# Editing a minibinder against a bacterial acetyltransferase

Our target was ribosomal-protein-alanine N-acetyltransferase from Bacteroidota. The site spanned a helix, neighbouring strands and several loops, mixing hydrophobic patches with charged side chains.

Here is the target: MIIYQSKTIVIREFLPSEEYLFISFFEDKEVTKFLPQLHANDYHQLFEIALKDYHLGSFGRWGIFDANSDLFIGTCLYRPFVEVPEQTEIGYSLIKSYWGMGIGTEVAKALLSYGFAKTKTNEIVALTDLRNTGSQKVLQKLGFKQLNNIKRKGVELNYFLIERSEKLK

And here is the starting minibinder, 78 residues long: MEEKKRELFIVLAELAFEVAQLVASDDPNKREKASQIQNELRELVSQVINSGASDEFIREARKAAAKLFKALNAIYDE

Computed backbone of the complex, before any changes:
């Protein structure tokens, strides 16, 4: 299923045959420097979970592809925020060669549009590493409010929130 | 309501994935704490499977899952 398509990128479900893209992406230390360290077998299991989640409604872990070359750019997600019921979490990670091209902002906007236009969620959240100033700037420009920090796997993270009603102003 | 039940199963699957990583940890203290949470998660999953799918039960189970996730993350703070 295609979640979003522009002249620049396509966001879509992974095919079962694309597991190697997913695993090799998360083995890249530049991609994962702000993410928890996982073993290769864990990424296999995460990919299988993503494929199953595609059949369970509006949530997903999706691939980001170049609209012209069909090259793999990165991953993104739209999933339940486990810590707080009724909140939905978004996230994205891009291959380093695609940084600084406005793609992160486009992906974040696409996930917000999907969430508020095509699902029933009222609150979308994002977590960022304290050192990831680029993602913080993107979220602030999109109208997210910063909440008190939250901790995951021993790491303190920025916690950002945007509400459906604020987007409609 | 069907959407909230599907959300709950996604959350429970995420918890199972996260706790399994800590149960496999090289740190004996983390393994022990994670095993305790795994047992609580197993009980919650059993209750969700065996219950009628009332809205109130689904909401309470979702809150319980969030509490287990908090406990799981606290293991890293030791």
């Amino acid at each position: 299923m295609i979640i979003y398509q522009s002249k620049t990128i396509v966001i879509r479900e992974f095919l079962p045959s694309e597991e190697y893209l997913f695993i090799s992406f998360f083995e890249d230390k530049e991609v994962t420097k702000f993410l928890p360290q996982l073993h290769a077998n864990d990424y296999h299991q995460l990919f299988e979970i993503a494929l199953k989640d595609y059949h369970l409604g509006s949530f997903g872990r999706w691939g980001i592809f170049d609209a012209n070359s069909d090259l793999f750019i990165g991953t993104c997600l739209y999933r339940p925020f486990v810590e707080v019921p009724e909140q939905t979490e978004i996230g994205y990670s891009l291959i380093k060669s695609y940084w600084g091209m406005g793609i992160g902002t486009e992906v974040a906007k696409a996930l917000l549009s999907y969430g508020f236009a095509k699902t029933k969620t009222n609150e979308i959240v994002a977590l960022t590493d304290l050192r990831n100033t680029g993602s913080q700037k993107v979220l602030q420009k999109l109208g997210f409010k910063q909440l008190n920090n939250i901790k995951r796997k021993g790491v303190e993270l920025n916690y950002f929130l945007i509400e459906r009603s604020e987007k409609l102003k | 309501m069907e959407e909230k039940k599907r959300e709950l199963f996604i959350v429970l699957a995420e918890l199972a994935f996260e706790v399994a990583q800590l149960v496999a940890s090289d740190d004996p203290n983390k393994r022990e704490k994670a095993s305790q949470i795994q047992n609580e998660l197993r009980e919650l999953v059993s209750q969700v499977i065996n219950s009628g799918a009332s809205d109130e039960f689904i909401r309470e189970a979702r809150k319980a899952a969030a509490k287990l996730f908090k406990a799981l993350n606290a293991i890293y703070d030791e």

The binder's first helix ran across the target's Phe59, Pro80 and Arg79 toward Asp42. Its third helix met the target from Phe81 to Pro85 and from Lys151 to Lys153.

Bear in mind that every structure and binding effect here was computed, and none was measured. A script chose the edits, and each mutant was compared with the best design so far, which we'll call the parent.

## p.Phe17Arg/p.Glu18Gln/p.Gln21Glu

Let's begin in helix 1. The binder's Phe17 lay against the target's Asp42, Gln45, Leu46 and Ile49, while Glu18 paired with target Lys153 and Gln21 touched target Asp42.

Predicted affinity fell sharply. The binder shifted, Glu21 took over the salt bridge, and Arg17 ended up near the same positive lysine. Losing the aromatic packing may have unseated the helix.

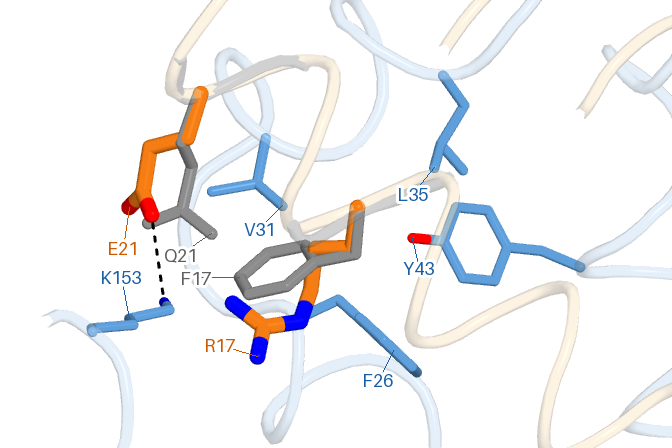
Edits p.Phe17Arg/p.Gln21Glu near target Tyr43 and Lys153, with the old binder laid onto the new pose, old side chains gray, new ones orange and target residues blue. These views use one predicted model apiece and draw its polar contacts as dashes; a bond that most other predictions lack is treated as absent in the text.

## p.Glu14Lys/p.Gln21Met/p.Asn73Gln

The binder's Glu14 formed salt bridges with target Arg61 and Arg79. Its Gln21 met target Asp42, and its Asn73, in helix 3, touched target Arg152 and hydrogen-bonded to the backbone of Lys153.

This mutant was far inferior by the score. It could not be placed reliably on the target, so we had no contacts to explain why.

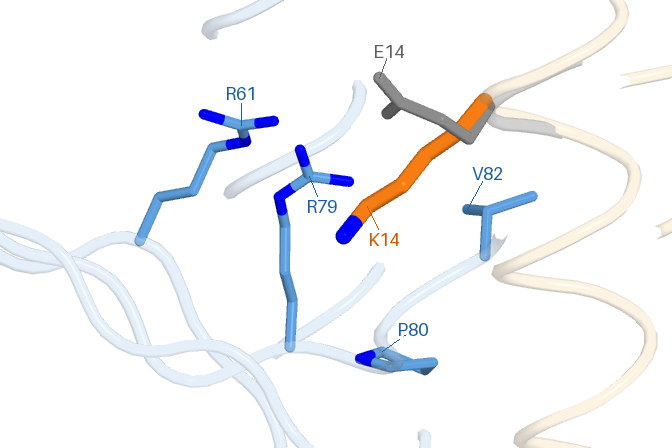
Edit p.Glu14Lys laid onto the parent's pose, beside target Arg61 and Arg79.

## p.Glu14Lys/p.Phe17Arg/p.Phe69Tyr

Here the binder's salt-bridging Glu14 and helix-facing Phe17 changed along with its Phe69, which rested on target Val82, Glu83 and Arg152.

The combination was predicted to impair binding severely, and no dependable pose emerged. Removing two helix 1 contacts at once may have been too much, though we couldn't apportion the blame.

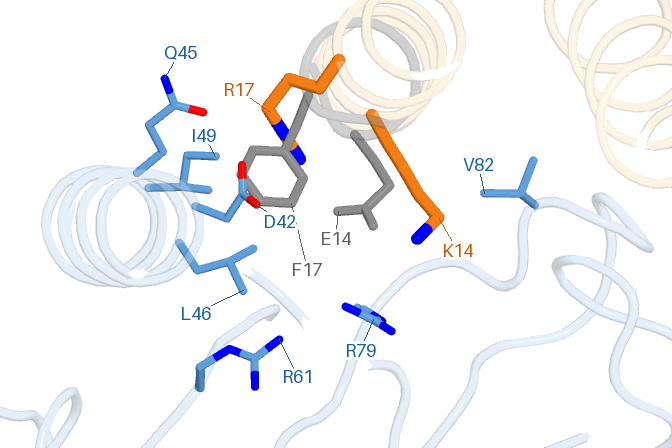
Edits p.Glu14Lys/p.Phe17Arg with target Leu46, Ile49, Arg61 and Arg79.

## p.Glu3Tyr/p.Asp77Gln

Now consider the binder's ends, where Glu3 hydrogen-bonded to target Ser58 and Asp77 formed a salt bridge with target Lys151.

Predicted affinity fell. Tyr3 found no lasting partner, and Gln77 only grazed target Lys151 and Gly154. Two polar interactions had gone with little in return, which probably accounted for the decline.

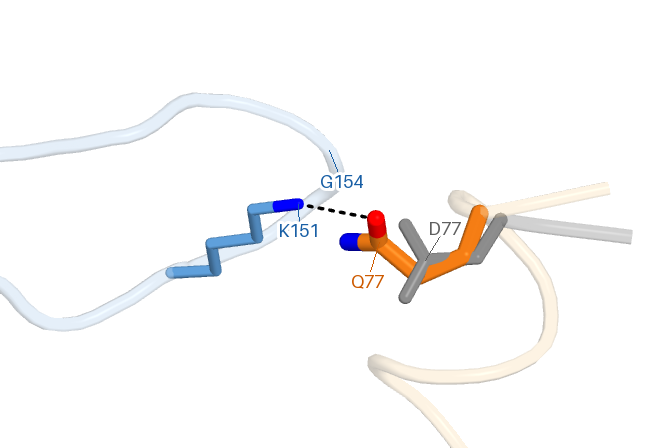
Edit p.Asp77Gln beside target Lys151 and Gly154.

## p.Glu14Arg/p.Val19Ile/p.Gln21Leu

Back in helix 1, Glu14 paired with the target's Arg61 and Arg79, Val19 had no regular target contact, and Gln21 touched target Asp42.

Predicted affinity rose, and this mutant became the parent. Arg14 lay along target Arg79 and Val82 and formed a salt bridge with target Glu89, despite the nearby positive charges of Arg79 and Arg152. Leu21 reached target Leu38 as well as Asp42, while Ile19 stayed out of contact. The new bridge and packing plausibly outweighed the repulsion, but no edit was tested alone.

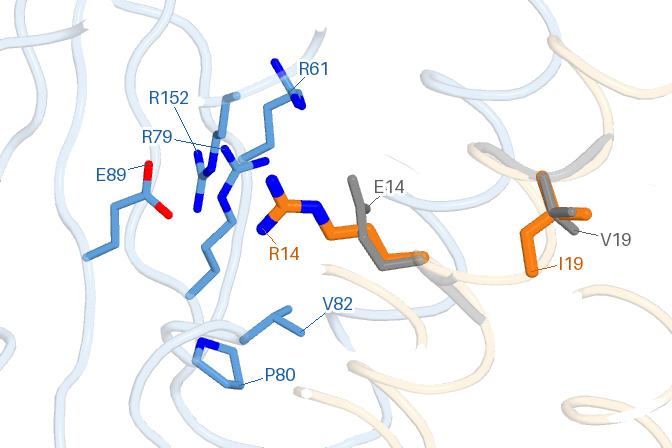
Edits p.Glu14Arg/p.Val19Ile with target Arg79, Val82, Glu89 and Arg152.

## p.Arg62Met/p.Phe69Met/p.Asp77His

These edits ran along helix 3. Arg62 hydrogen-bonded to the target backbone at Phe81 and Pro85, Phe69 covered target Val82, Glu83 and Arg152, and Asp77 paired with target Lys151.

The score put this mutant far below the parent, and its placement was uncertain. Methionine cannot reproduce arginine's hydrogen bonds, nor histidine aspartate's charge, so the helix may have lost several footholds together.

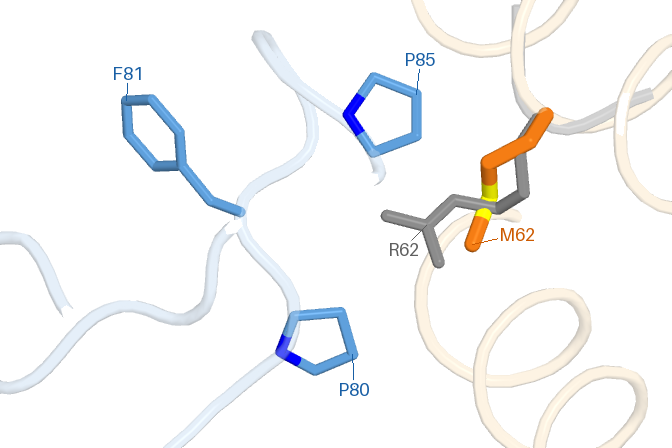
Edit p.Arg62Met laid onto the parent's pose, near target Pro80, Phe81 and Pro85.

## p.Val11Lys/p.Leu21Glu/p.Asn73Asp

Next, three neutral binder residues became charged. Val11 had touched target Pro80 and Val82, Leu21 target Leu38 and Asp42, and Asn73 target Arg152 and Lys153.

Predicted affinity fell steeply, with no trustworthy pose. One possible reason is that charges at positions 11 and 21 suited their hydrophobic neighbours poorly.

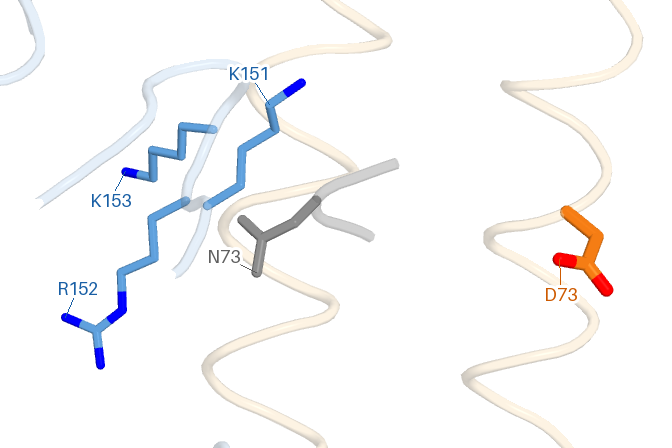
Edit p.Asn73Asp laid onto the parent's pose, by target Lys151, Arg152 and Lys153.

## p.Glu7Gln/p.Ala13Thr

In helix 1, Glu7 leaned on target Phe59 and Pro80, while Ala13 made no consistent contact.

This pair was predicted to improve binding, and both edits were carried forward. Gln7 kept the same partners, and Thr13 reached target Ile49. Removing a charge from a hydrophobic patch could have helped, as could the added packing.

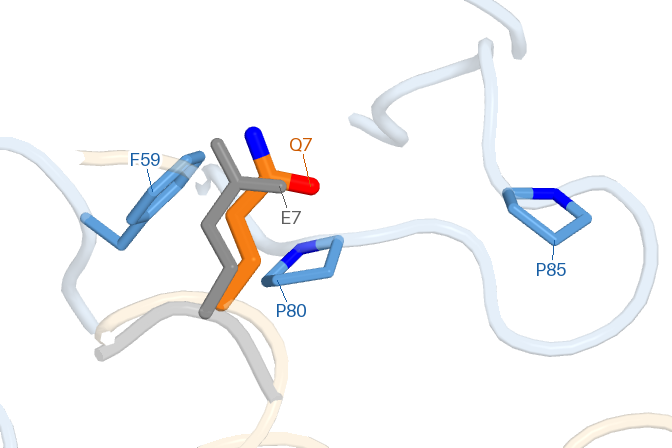
Edit p.Glu7Gln with target Phe59, Pro80 and Pro85.

## p.Arg6Leu/p.Val11Pro/p.Asp77Asn

In the new parent, Arg6 lay on target Leu56, Val11 sat on target Pro80 and Val82, and Asp77 bridged to target Lys151.

The mutant was inferior by the score. Leu6 and Pro11 only brushed those partners, and Asn77 touched the lysine without a salt bridge. Proline, which lacks a backbone amide hydrogen, may also have disturbed the helix.

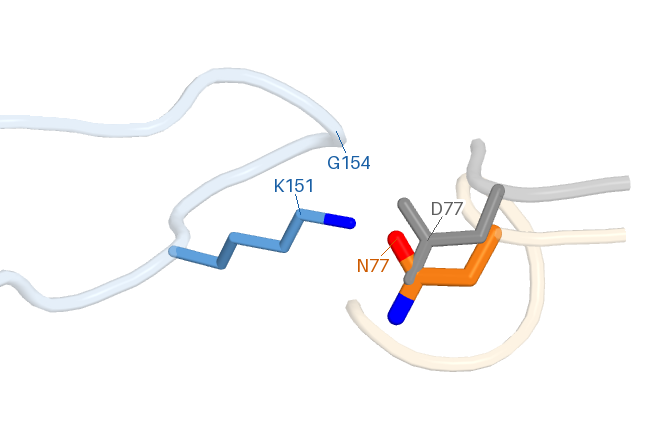
Edit p.Asp77Asn beside target Lys151 and Gly154.

## p.Arg6Glu/p.Phe69Tyr

Here the binder's Arg6, on target Leu56, had its charge reversed, and its Phe69, on target Val82, Glu83 and Arg152, gained a hydroxyl.

Predicted affinity was about level, so the parent stayed. Yet Glu6 hydrogen-bonded to the target backbone at Gly57, Ser58 and Phe59, and Tyr69 to target Arg152. Polar groups must shed water to make such bonds, which may have offset the gain.

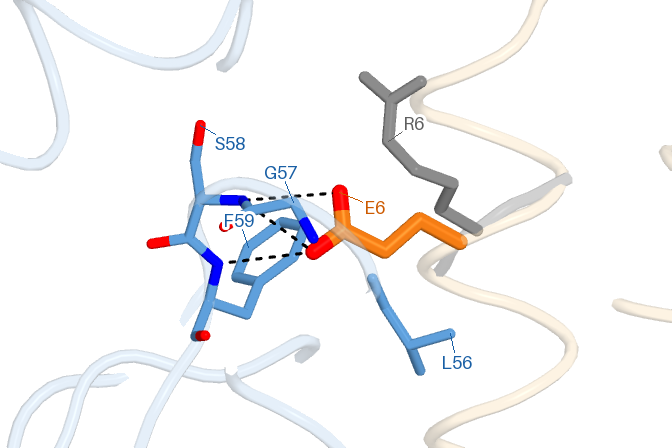
Edit p.Arg6Glu with target Leu56, Gly57, Ser58 and Phe59.

## p.Lys5Glu/p.Phe69Tyr

The same edit to Phe69 now came with a charge reversal at the binder's Lys5, which had no stable target partner.

The score was essentially unchanged, and neither edit was kept. Glu5 remained off the interface, while Tyr69 again traded packing on target Arg152 for a hydrogen bond, apparently an even exchange.

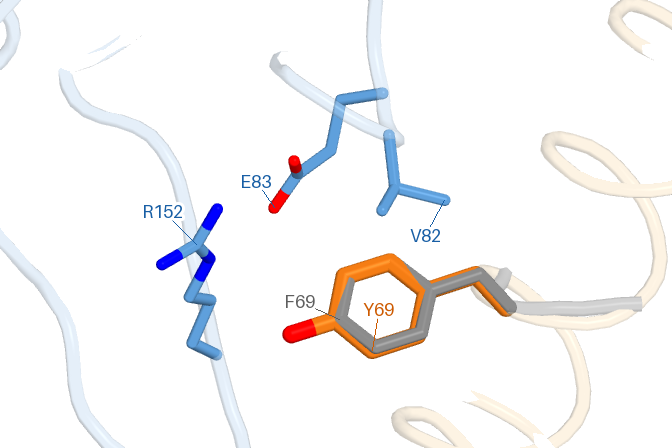
Edit p.Phe69Tyr with target Val82, Glu83 and Arg152.

## p.Gln7Met/p.Ile10Val/p.Val11Ile

These three binder residues surrounded target Pro80. Gln7 also touched target Phe59, Ile10 target Asp53, Leu56 and Phe59, and Val11 target Val82.

Predicted affinity hardly moved, and the parent was retained. Met7 and Ile11 kept their partners, while the shorter Val10 lost target Phe59. This patch seemed to tolerate some reshuffling of nonpolar bulk.

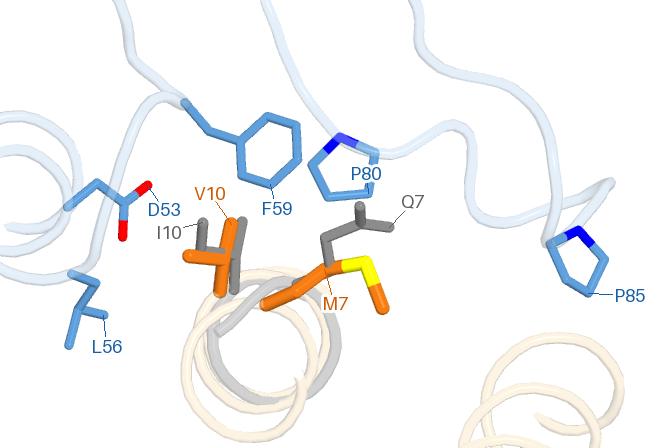
Edits p.Gln7Met/p.Ile10Val with target Asp53, Leu56, Phe59 and Pro80.

## p.Glu18Asp/p.Arg62Tyr/p.Asn73Tyr

The binder's Glu18 paired with target Lys153, while its Arg62 and Asn73 hydrogen-bonded to the target backbone at Phe81 and Lys153, respectively.

These edits were predicted to impair binding greatly, and the binder found no convincing position. We can only guess that the shorter acid and two bulky rings fitted those polar contacts poorly.

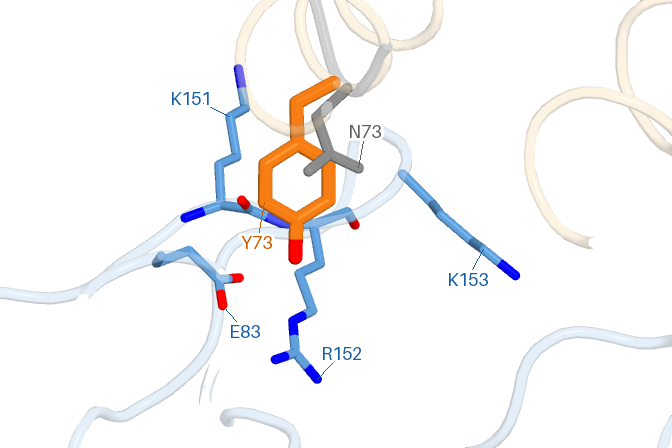
Edit p.Asn73Tyr laid onto the parent's pose, near target Glu83, Arg152 and Lys153.

## p.Phe9Leu/p.Glu18Lys/p.Tyr76Met

The binder's Phe9 just skimmed target Leu56. Its Glu18 and Tyr76 both held target Lys153, one by charge and the other by packing.

Predicted affinity fell a long way, and the pose was unresolved. Repulsion between the new Lys18 and the target lysine was a plausible contributor, though not an isolated one.

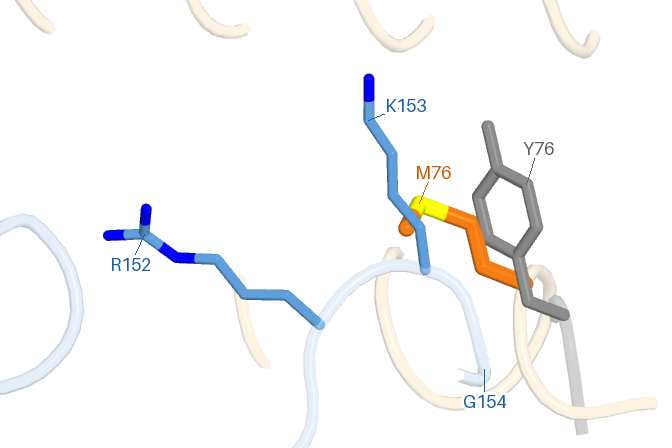
Edit p.Tyr76Met laid onto the parent's pose, by target Arg152, Lys153 and Gly154.

## p.Arg6Glu/p.Phe9Tyr/p.Phe69Tyr

You've seen two of these edits together already. The binder's Arg6 rested on target Leu56, which its Phe9 scarcely reached, and its Phe69 met target Val82, Glu83 and Arg152.

This mutant was superior by the score and became the parent. Glu6 and Tyr69 repeated their earlier hydrogen bonds, and Tyr9 now settled against target Leu56. Because the other two edits had been neutral together, the comparison pointed to p.Phe9Tyr, perhaps through that firmer packing. Whether it would have helped without them went untested.

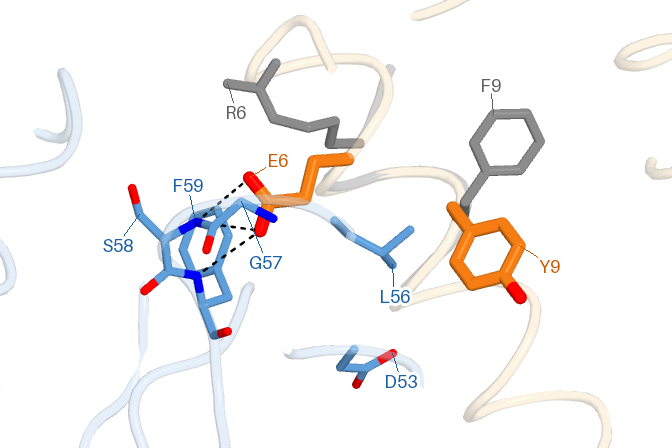
Edits p.Arg6Glu/p.Phe9Tyr with target Asp53 and Leu56 through Phe59.

## p.Ile10Thr/p.Arg14Phe/p.Asp77Gly

In this parent, Ile10 touched target Phe59 and Pro80, Arg14 bridged to target Glu89, and Asp77 to target Lys151.

Predicted affinity dropped heavily. Thr10 kept only the proline, and Gly77 lost contact. Phe14 still lay on target Arg79 and Val82 but had no charge to offer. Losing two salt bridges and some packing probably added up.

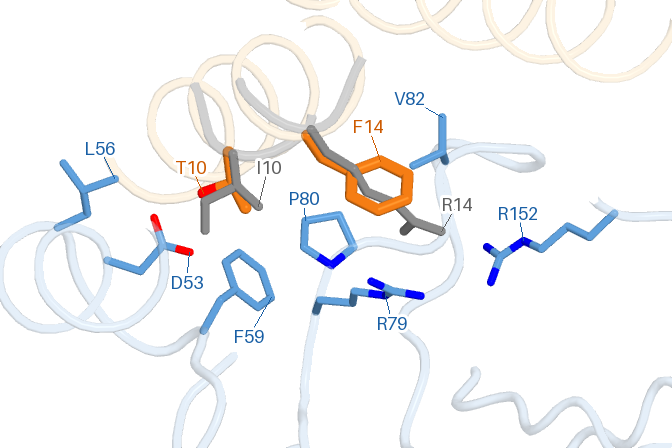
Edits p.Ile10Thr/p.Arg14Phe with target Phe59, Arg79, Pro80 and Val82.

## p.Glu6Leu/p.Arg14Tyr

The binder's Glu6 held the target backbone from Gly57 to Phe59, and its Arg14 paired with target Glu89.

The result was far inferior by the score. Leu6 touched target Leu56 and Phe59, and Tyr14 target Arg79 and Val82, but the hydrogen bonds and salt bridge were gone. Packing alone apparently could not replace both.

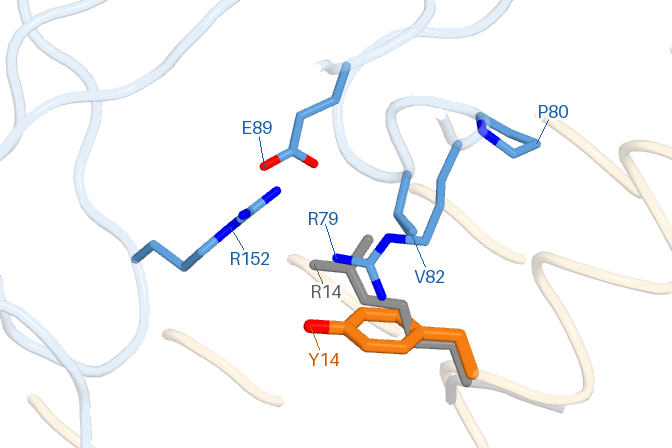
Edit p.Arg14Tyr with target Arg79, Val82, Glu89 and Arg152.

## What this target wants from a binder

The best design combined p.Arg6Glu/p.Glu7Gln/p.Phe9Tyr/p.Ala13Thr/p.Glu14Arg/p.Val19Ile/p.Gln21Leu/p.Phe69Tyr. It was far superior to the start by the score, and its interface was predicted with confidence.

Here is its sequence: MEEKKEQLYIVLTRLAFEIALLVASDDPNKREKASQIQNELRELVSQVINSGASDEFIREARKAAAKLYKALNAIYDE

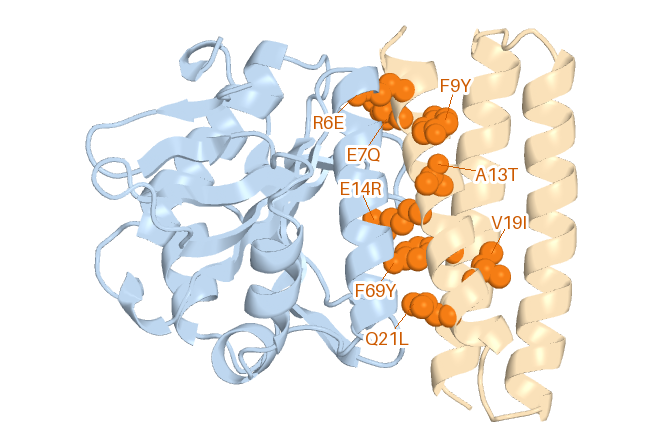
The final complex, with the target pale blue, the binder pale orange and side chains that differ from the start as orange spheres.

So what should you take away? Along binder helix 1, the predictions favored uncharged packing residues: Tyr9 on target Leu56, positions 7, 10 and 11 around target Pro80, and Thr13, Phe17 and Leu21 against the target helix from Asp42 to Ile49. They favored charges where a specific partner was in reach, with Glu6 at the target's Gly57 to Phe59 backbone, Arg14 at target Glu89 and Glu18 at target Lys153.

On helix 3, they favored keeping Arg62 and Asn73 for hydrogen bonds to the target backbone, phenylalanine or tyrosine at position 69, Tyr76 against target Lys153 and Asp77 opposite target Lys151.

They disfavored mutants with a charge at binder position 11, 17 or 21, proline at 11, lysine or an aromatic ring at 14, or a replacement for Glu18 or Asp77. Those edits always came with others, so treat each warning as an inference from combinations.